# Designing a minibinder against a DUF6869 domain

The surface this binder covers runs from a proline-containing loop, across a helical patch of small side chains bordered by two acids, to a loop displaying tryptophan and arginine. It belongs to a DUF6869 domain-containing protein from Pseudomonadota.

Target sequence: MESLSPSEIAEKWIQAWSGTEPPAVGAGVGASRLDWELPRENQELCLESIINVLARIDGSSLNRLLSVLAAGSLEDLLAVNGYVVVEQVEVLARRSLELRLLLNGVWDRTIKPDVLSKLAKYRNQRW

Starting binder, 93 residues: MSWDIEFLKIEKDEKGRRVLVFRATSPKYELKGKAIYDPEKGLTSILVKKPDGKEYRIDRSYNGDVKKLSDEELLKFAKERINHILSVYFPVQ

This is the structural model for those sequences.
């Protein structure tokens, strides 16, 4: 009935991943929608939630949450639904140093070459 | 990459999905693991277990022509993928 907002999704994701290790199986946390469902089933909410995570953490320098987000939700979004979202990602990357930093952490072996080509100018400092 | 990944065997689950059984070691961690490879949905789960019994599930996808990969090709891809994921999720400091 009540769906979570992008802000609430981001908060739950940050809480789940704030430890030094991933959430353990059986910890009762439940899968954050951002980790699996959204990259595959609701691309717009996925991207909004990622932006909301970036707004809440220190996105100006590398940290573990950026690494998990880049190698997790953003990578899956681009790998599964890259053609659907790439233009919106480009628009956002023009205005967001944090998104550019995040894009540079995405592992690209699972992403279609056409999608990577469109994002190439924002990925010059890959980490 | 900072992980040494050793694949021990490839199993099939009841749905015919390839299950890659592996050991992963780094200076800080020794993990026993399984990676489930779904040819239609990509990599659905990576399950790793510490010696103390704590388990971790990392759900990822693998995009590409997964069904066309030989076991040898899959192990090569999986070795790189698992190394990357573990390096991100388990700090090696």
């Amino acid at each position: 009935m009540e769906s979570l907002s992008p802000s609430e999704i981001a908060e739950k994701w940050i809480q789940a991943w704030s430890g030094t290790e991933p959430p353990a199986v059986g910890a009762g946390v439940g899968a954050s929608r951002l980790d699996w469902e959204l990259p595959r089933e609701n691309q717009e909410l996925c991207l909004e939630s990622i932006i909301n995570v970036l707004a809440r953490i220190d996105g100006s320098s590398l940290n573990r949450l950026l690494s998990v987000l880049a190698a997790g939700s953003l990578e899956d979004l681009l790998a599964v639904n890259g053609y659907v979202v790439v233009e919106q990602v480009e628009v956002l990357a023009r205005r967001s140093l944090e998104l550019r930093l995040l894009l540079n952490g995405v592992w690209d072996r699972t992403i279609k070459p056409d999608v990577l080509s469109k994002l190439a100018k924002y990925r010059n400092q890959r980490w | 990459m900072s992980w040494d990944i050793e694949f021990l065997k490839i199993e099939k689950d009841e749905k015919g999905r390839r299950v890659l059984v592996f050991r992963a070691t780094s200076p800080k961690y020794e993990l026993k693991g399984k990676a489930i490879y779904d040819p239609e949905k990509g990599l659905t789960s990576i399950l790793v277990k510490k010696p103390d019994g704590k388990e971790y599930r990392i759900d990822r996808s693998y995009n590409g022509d997964v069904k066309k990969l030989s076991d040898e090709e899959l192990l090569k891809f999986a070795k790189e993928r698992i190394n990357h994921i573990l390096s991100v999720y388990f700090p090696v400091q």

The binder meets this surface mainly with its fifth strand and second helix. Each trial edits the parent sequence, meaning the best binder so far. Every structure and binding effect described here is a computed prediction, not a measurement.

## 1. Y56F + R57V

The binder is changed by Y56F + R57V, with no net effect on predicted binding. In strand 5, removing the Y56 hydroxyl costs a hydrogen bond to target E21, while the ring lies against target P22, P23 and A24. V57 settles against target V25, which arginine only grazed. Loss and gain may cancel, or both may be minor. The parent sequence stays.

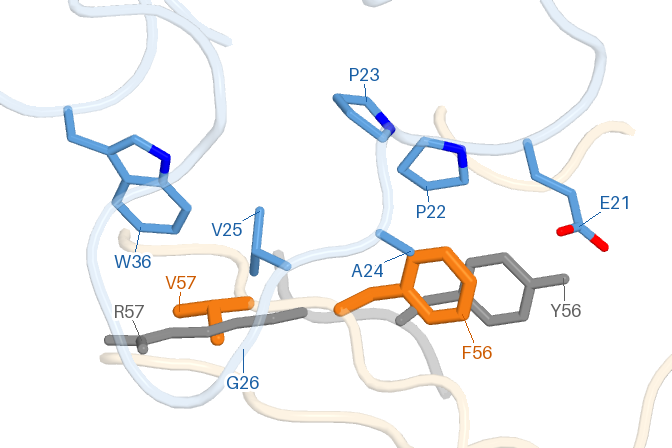
Y56F + R57V near target E21 to V25, with old side chains gray, new ones orange and target residues blue. Only one of the repeated predictions is pictured each time, with dashes for its possible hydrogen bonds; only those that persist from model to model count as bonds in the text.

## 2. L43M + F90K

For L43M + F90K, the computed verdict is a large loss. L43 in strand 4 only brushes target W36, whereas loop residue F90 rests on target E21 and P22. The edited binder cannot be placed reliably. Losing an aromatic ring against proline is a plausible cause, but neither edit is isolated, and both are dropped.

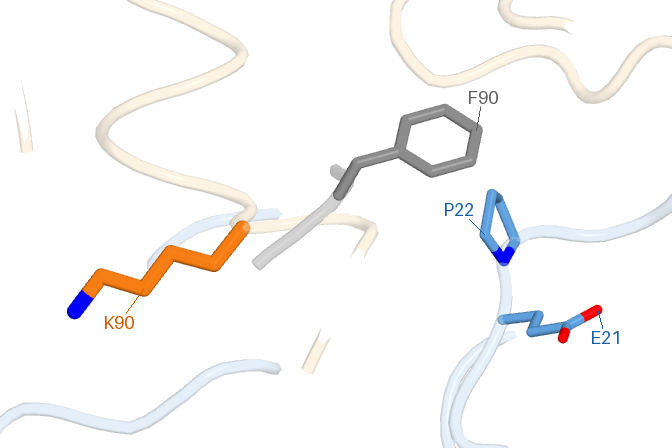
F90K beside target E21 and P22.

## 3. R60Y

Under R60Y, the interface is predicted to weaken. R60 in strand 5 forms salt bridges with target E75 and D76 and hydrogen bonds to the backbone of target A71 and G72. With tyrosine, no dependable bound arrangement emerges. This cluster of oxygen atoms probably needs a positive partner, and arginine stays.

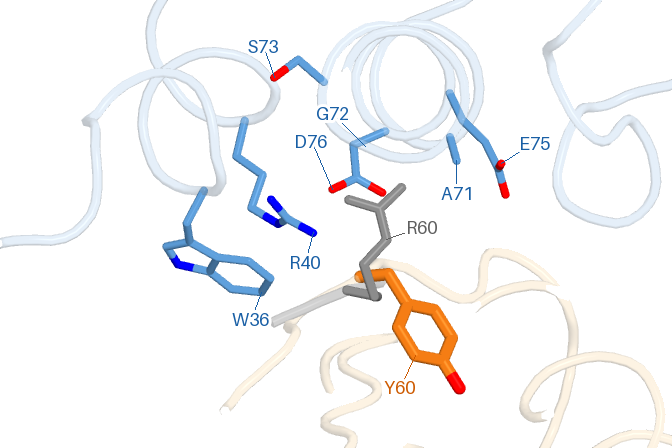
R60Y near target A71, G72, E75 and D76.

## 4. Y56F + S61G

Should Y56F + S61G be made, recognition of the target is expected to remain much the same. F56 again keeps its packing but gives up the hydrogen bond to target E21. At position 61 in strand 5, serine's hydrogen bond to target R40 gives way to one from the glycine backbone to target D76. Neither hydroxyl seems essential, but neither edit is adopted.

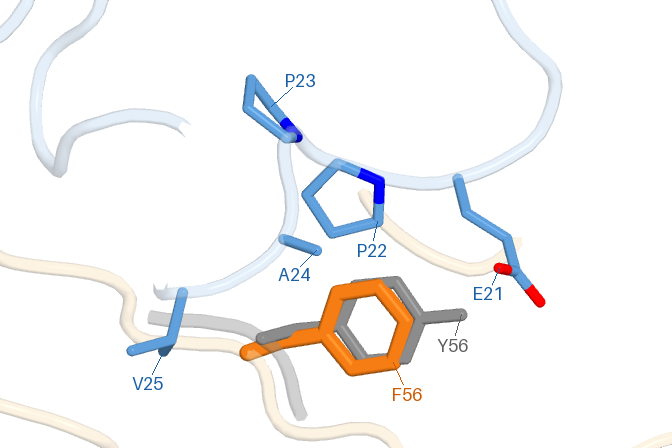
Y56F beside target E21, P22 and A24.

## 5. R60A + H84D

The predicted change in binding for R60A + H84D is a large decrease. Alanine cannot form the salt bridges of R60. In helix 2, aspartate replaces a ring that lies against target A71 and W107, and brings negative charge toward an already acidic region. Either could hurt, and there is no trustworthy complex to inspect. Both are discarded.

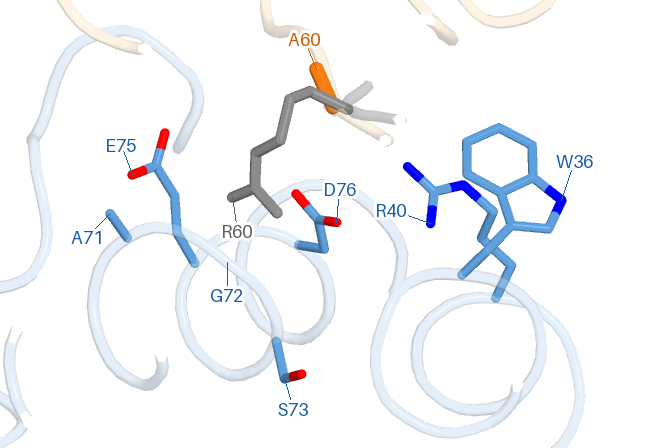
R60A near target A71, G72, E75 and D76.

## 6. S61R + F90R

Changing the binder by S61R + F90R severely impairs predicted binding. S61 hydrogen-bonds to target R40, so an arginine here might be repelled, while F90R removes the ring against target E21 and P22. The new contacts are too uncertain to read. Both pairs replacing F90 fare badly, which casts suspicion on that change without proving it responsible. The parent sequence stands.

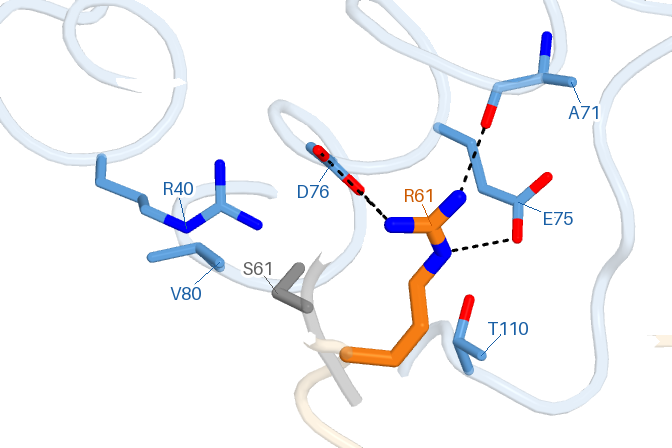
S61R near target R40, D76 and V80.

## 7. R60K + Y89F

For R60K + Y89F, the computed verdict is a gain. K60 preserves the salt bridges to target E75 and D76 and the bonds to the target backbone, supporting the idea that charge matters here. In helix 2, F89 stays against target W17 and V68 but leaves target P22. Phenylalanine may suit these nonpolar neighbours better, though the credit cannot be divided. Both edits enter the parent sequence.

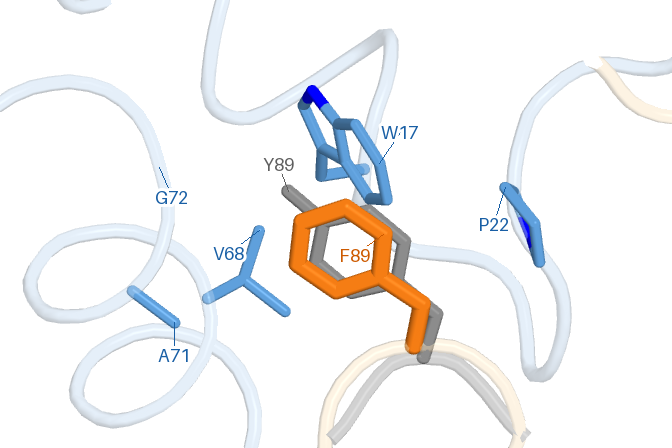
Y89F among target W17, P22 and V68.

## 8. V88M

Under V88M, the modelled interface becomes stronger. Valine in helix 2 touches target S67, V68 and A71. Methionine gives up target V68 but reaches W127, the target's terminal residue. A longer, flexible side chain apparently spans a gap that valine cannot, and the edit is carried forward.

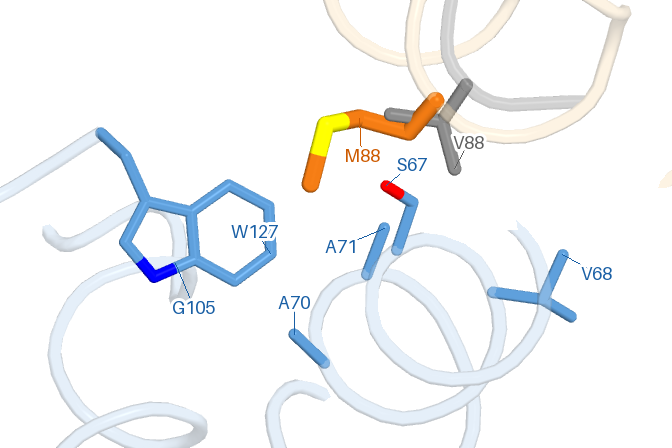
V88M near target S67, V68, A71 and W127.

## 9. E55N

Should E55N be made, predicted recognition continues essentially unaltered. Asparagine loses the packing against target V25, but the hydrogen bond between strand 5 and that residue survives. Because this bond joins two backbones, it need not depend on glutamate. The parent sequence keeps E55.

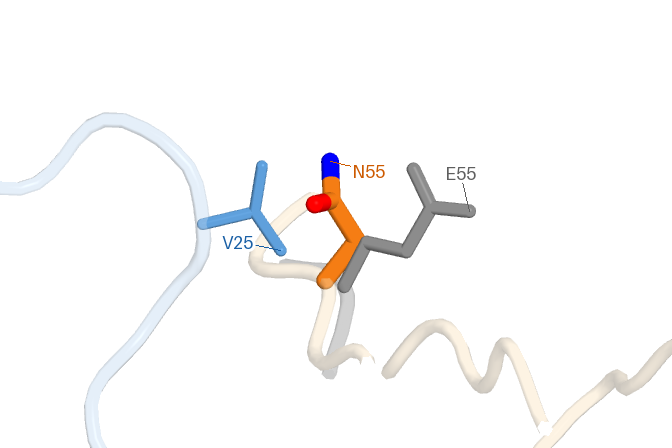
E55N beside target V25.

## 10. N63S + M88Q

The computed change in binding for N63S + M88Q is a decrease. Loop residue N63 hydrogen-bonds to the backbone of target T110, which the shorter serine hardly reaches. Q88 gains a hydrogen bond to target S67 but loses target W127. The new bond seems not to repay what is lost, and the pair is rejected.

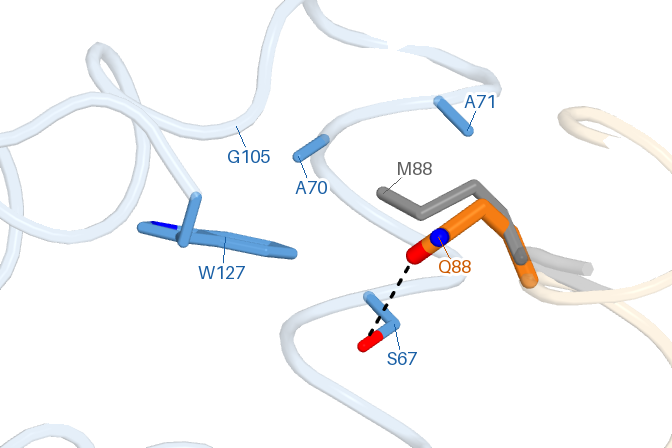
M88Q near target S67, A71 and W127.

## 11. S61D + K76E

The binder is changed by S61D + K76E, and predicted binding is enhanced. D61 turns a hydrogen bond with target R40 into a salt bridge and touches target V80. In helix 2, binder K76 has no lasting contact, whereas glutamate pairs with target R109. Each edit offers an acid to a target arginine, so either or both may contribute. Both are kept.

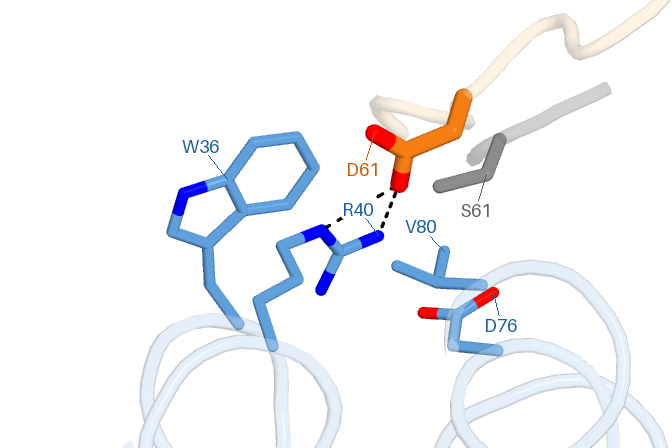
S61D near target R40, D76 and V80.

## 12. E55V + E80F

For E55V + E80F, the predicted verdict is a heavy loss. V55 retains both contacts with target V25. In helix 2, binder E80 hydrogen-bonds to target W107 and pairs with target R109, but phenylalanine finds no stable partner. The salt bridge from binder E76 also disappears. The contacts point to E80F as the likelier cause, and neither edit is kept.

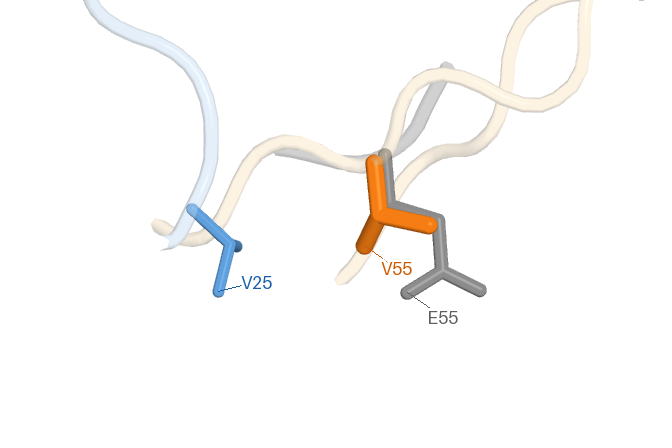
E55V beside target V25.

## 13. E80D + M88K

Under E80D + M88K, the interface is expected to strengthen. The shorter acid keeps the hydrogen bond to target W107 and the salt bridge to target R109. K88 lies along target S67, A71, G105 and W127 as methionine does, and adds a hydrogen bond to the backbone of target W127. Lysine's hydrocarbon stem and polar tip may suit both jobs. Nearby, binder H84 gains a hydrogen bond to target E75 as binder R81 loses its salt bridge there. The edits join the parent sequence together.

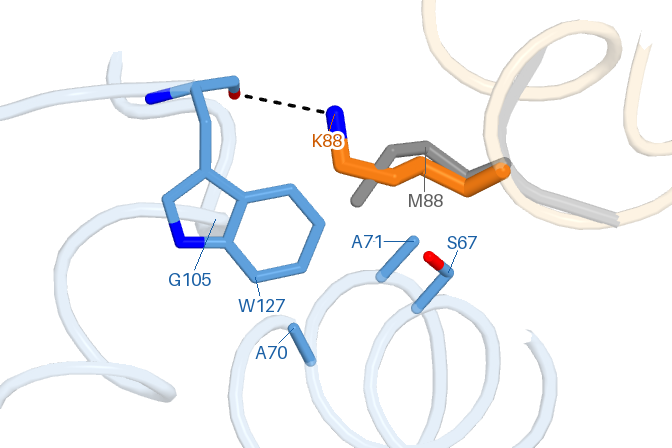
M88K near target S67, A71, G105 and W127.

## 14. K60F + D61V

Should K60F + D61V be made, recognition is predicted to deteriorate sharply. F60 loses the salt bridges to target E75 and D76 and makes only glancing contact. V61 rests against target D76 and V80 but cannot pair with target R40. Nonpolar contact seems a poor substitute for this stretch of complementary charges, and the parent sequence is unchanged.

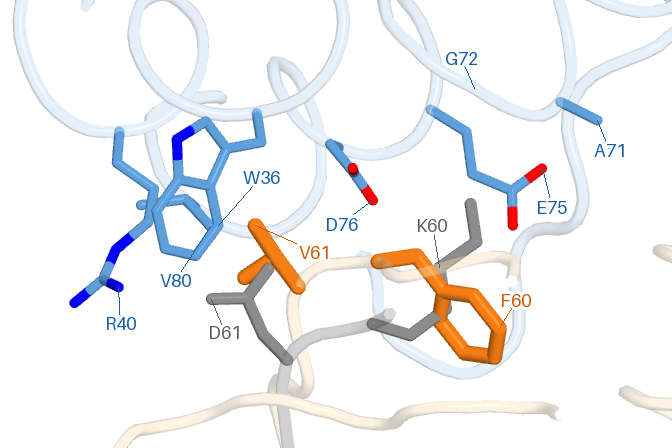
K60F + D61V near target R40, E75, D76 and V80.

## 15. D61G + R81K

The modelled change in binding for D61G + R81K is a decrease. Glycine removes an acid that sits close to the like charge of target D76, but it also leaves target V80 and swaps the salt bridge with target R40 for a backbone hydrogen bond. K81 in helix 2 touches target W107 as arginine does. The lost salt bridge is the more visible explanation, though R81K may contribute. Both are set aside.

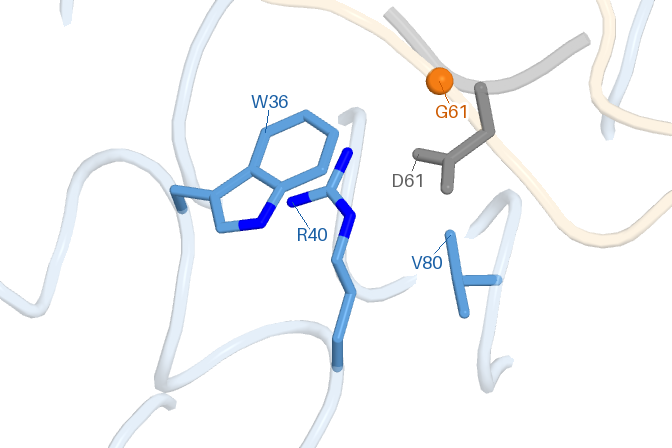
D61G near target W36, R40 and V80.

## 16. D80V + K88Q

Changing the binder by D80V + K88Q greatly impairs computed binding. Valine loses hold of target W107 and R109, and binder E76 and F77 also part from that arginine. Q88 again bonds to target S67 while losing target W127. These losses echo trials 10 and 12, suggesting that both positions matter. Neither edit is retained.

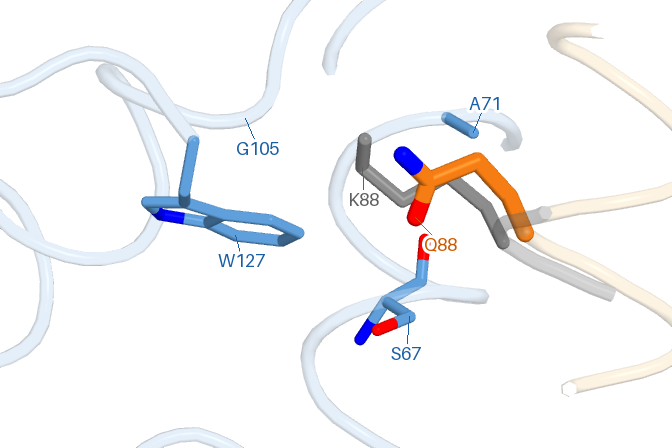
K88Q near target S67, A71, G105 and W127.

## 17. E55R + R81V

For E55R + R81V, the computed verdict is a large loss. Yet R55 keeps the contacts with target V25, and V81 still touches target W107. Elsewhere, some packing on target P23, W36 and V80 is lost, while binder Y62 gains contacts. These mixed shifts do not explain so large a drop. The parent sequence stays.

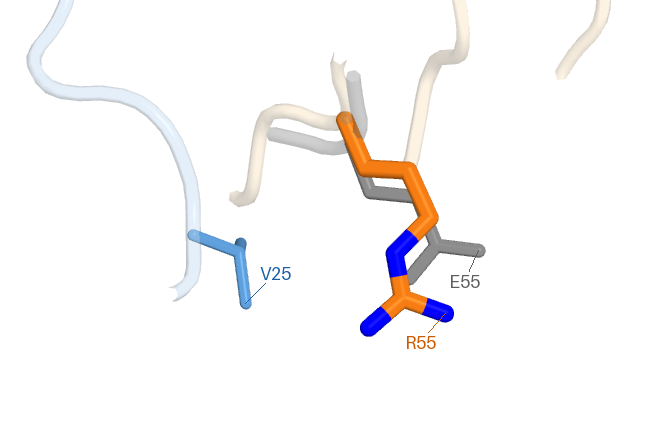
E55R beside target V25.

## 18. E55I

Under E55I, the predicted interface becomes neither stronger nor weaker. Isoleucine holds no consistent contact with target V25, not even the backbone hydrogen bond. This edge of the interface therefore seems to contribute little, and the edit is not adopted.

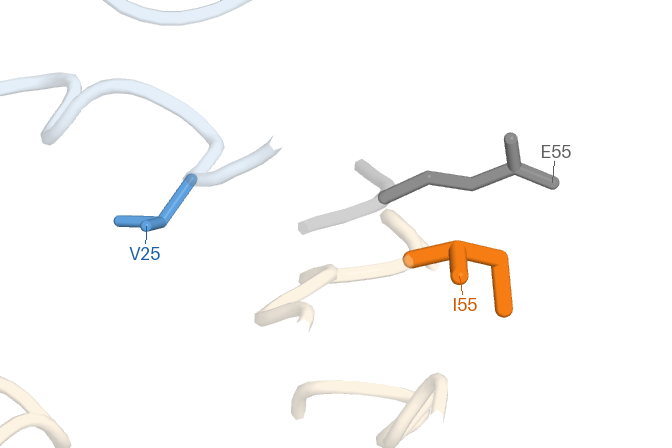
E55I beside target V25.

## The resulting design

The best design comes from trial 13. It differs from the start by R60K + S61D + K76E + E80D + V88K + Y89F and is predicted to bind far better, with a confidently modelled interface.

Final binder: MSWDIEFLKIEKDEKGRRVLVFRATSPKYELKGKAIYDPEKGLTSILVKKPDGKEYRIDKDYNGDVKKLSDEELLEFAKDRINHILSKFFPVQ

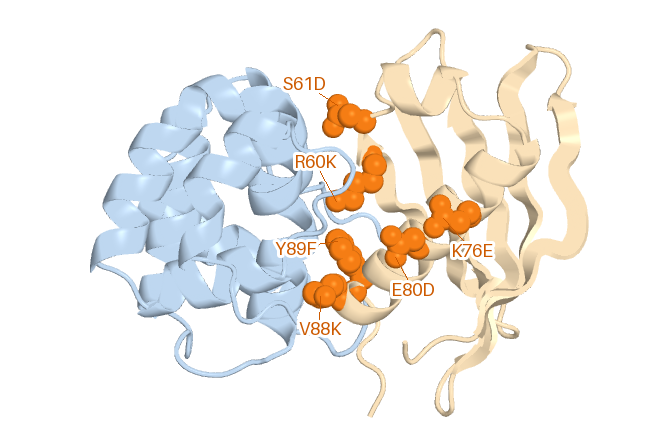
The whole final complex, with the target pale blue, the binder pale orange and side chains that differ from the start as orange spheres.

## What this target wants from a binder

The predictions favor complementary charges. Strand 5 does best with a positive side chain at position 60, facing target E75 and D76, and an acid at 61, facing target R40. Helix 2 does best with acids at 76 and 80, facing target R109, with the latter also bonding to target W107.

They also favor a long side chain at binder position 88 that reaches target W127, as methionine and lysine do. The best design keeps R81 and H84 against target W107, F89 against target W17 and V68, and aromatic rings at 56 and 90 against target P22, although these positions are tested only in paired edits. Binder position 55 tolerates asparagine or isoleucine.

The predictions argue against uncharged residues at binder position 60, nonpolar ones at 80, glutamine at 88 and positive ones at 90. Only the first warning is backed by a single edit, while the others are inferred from losses that recur across different pairs.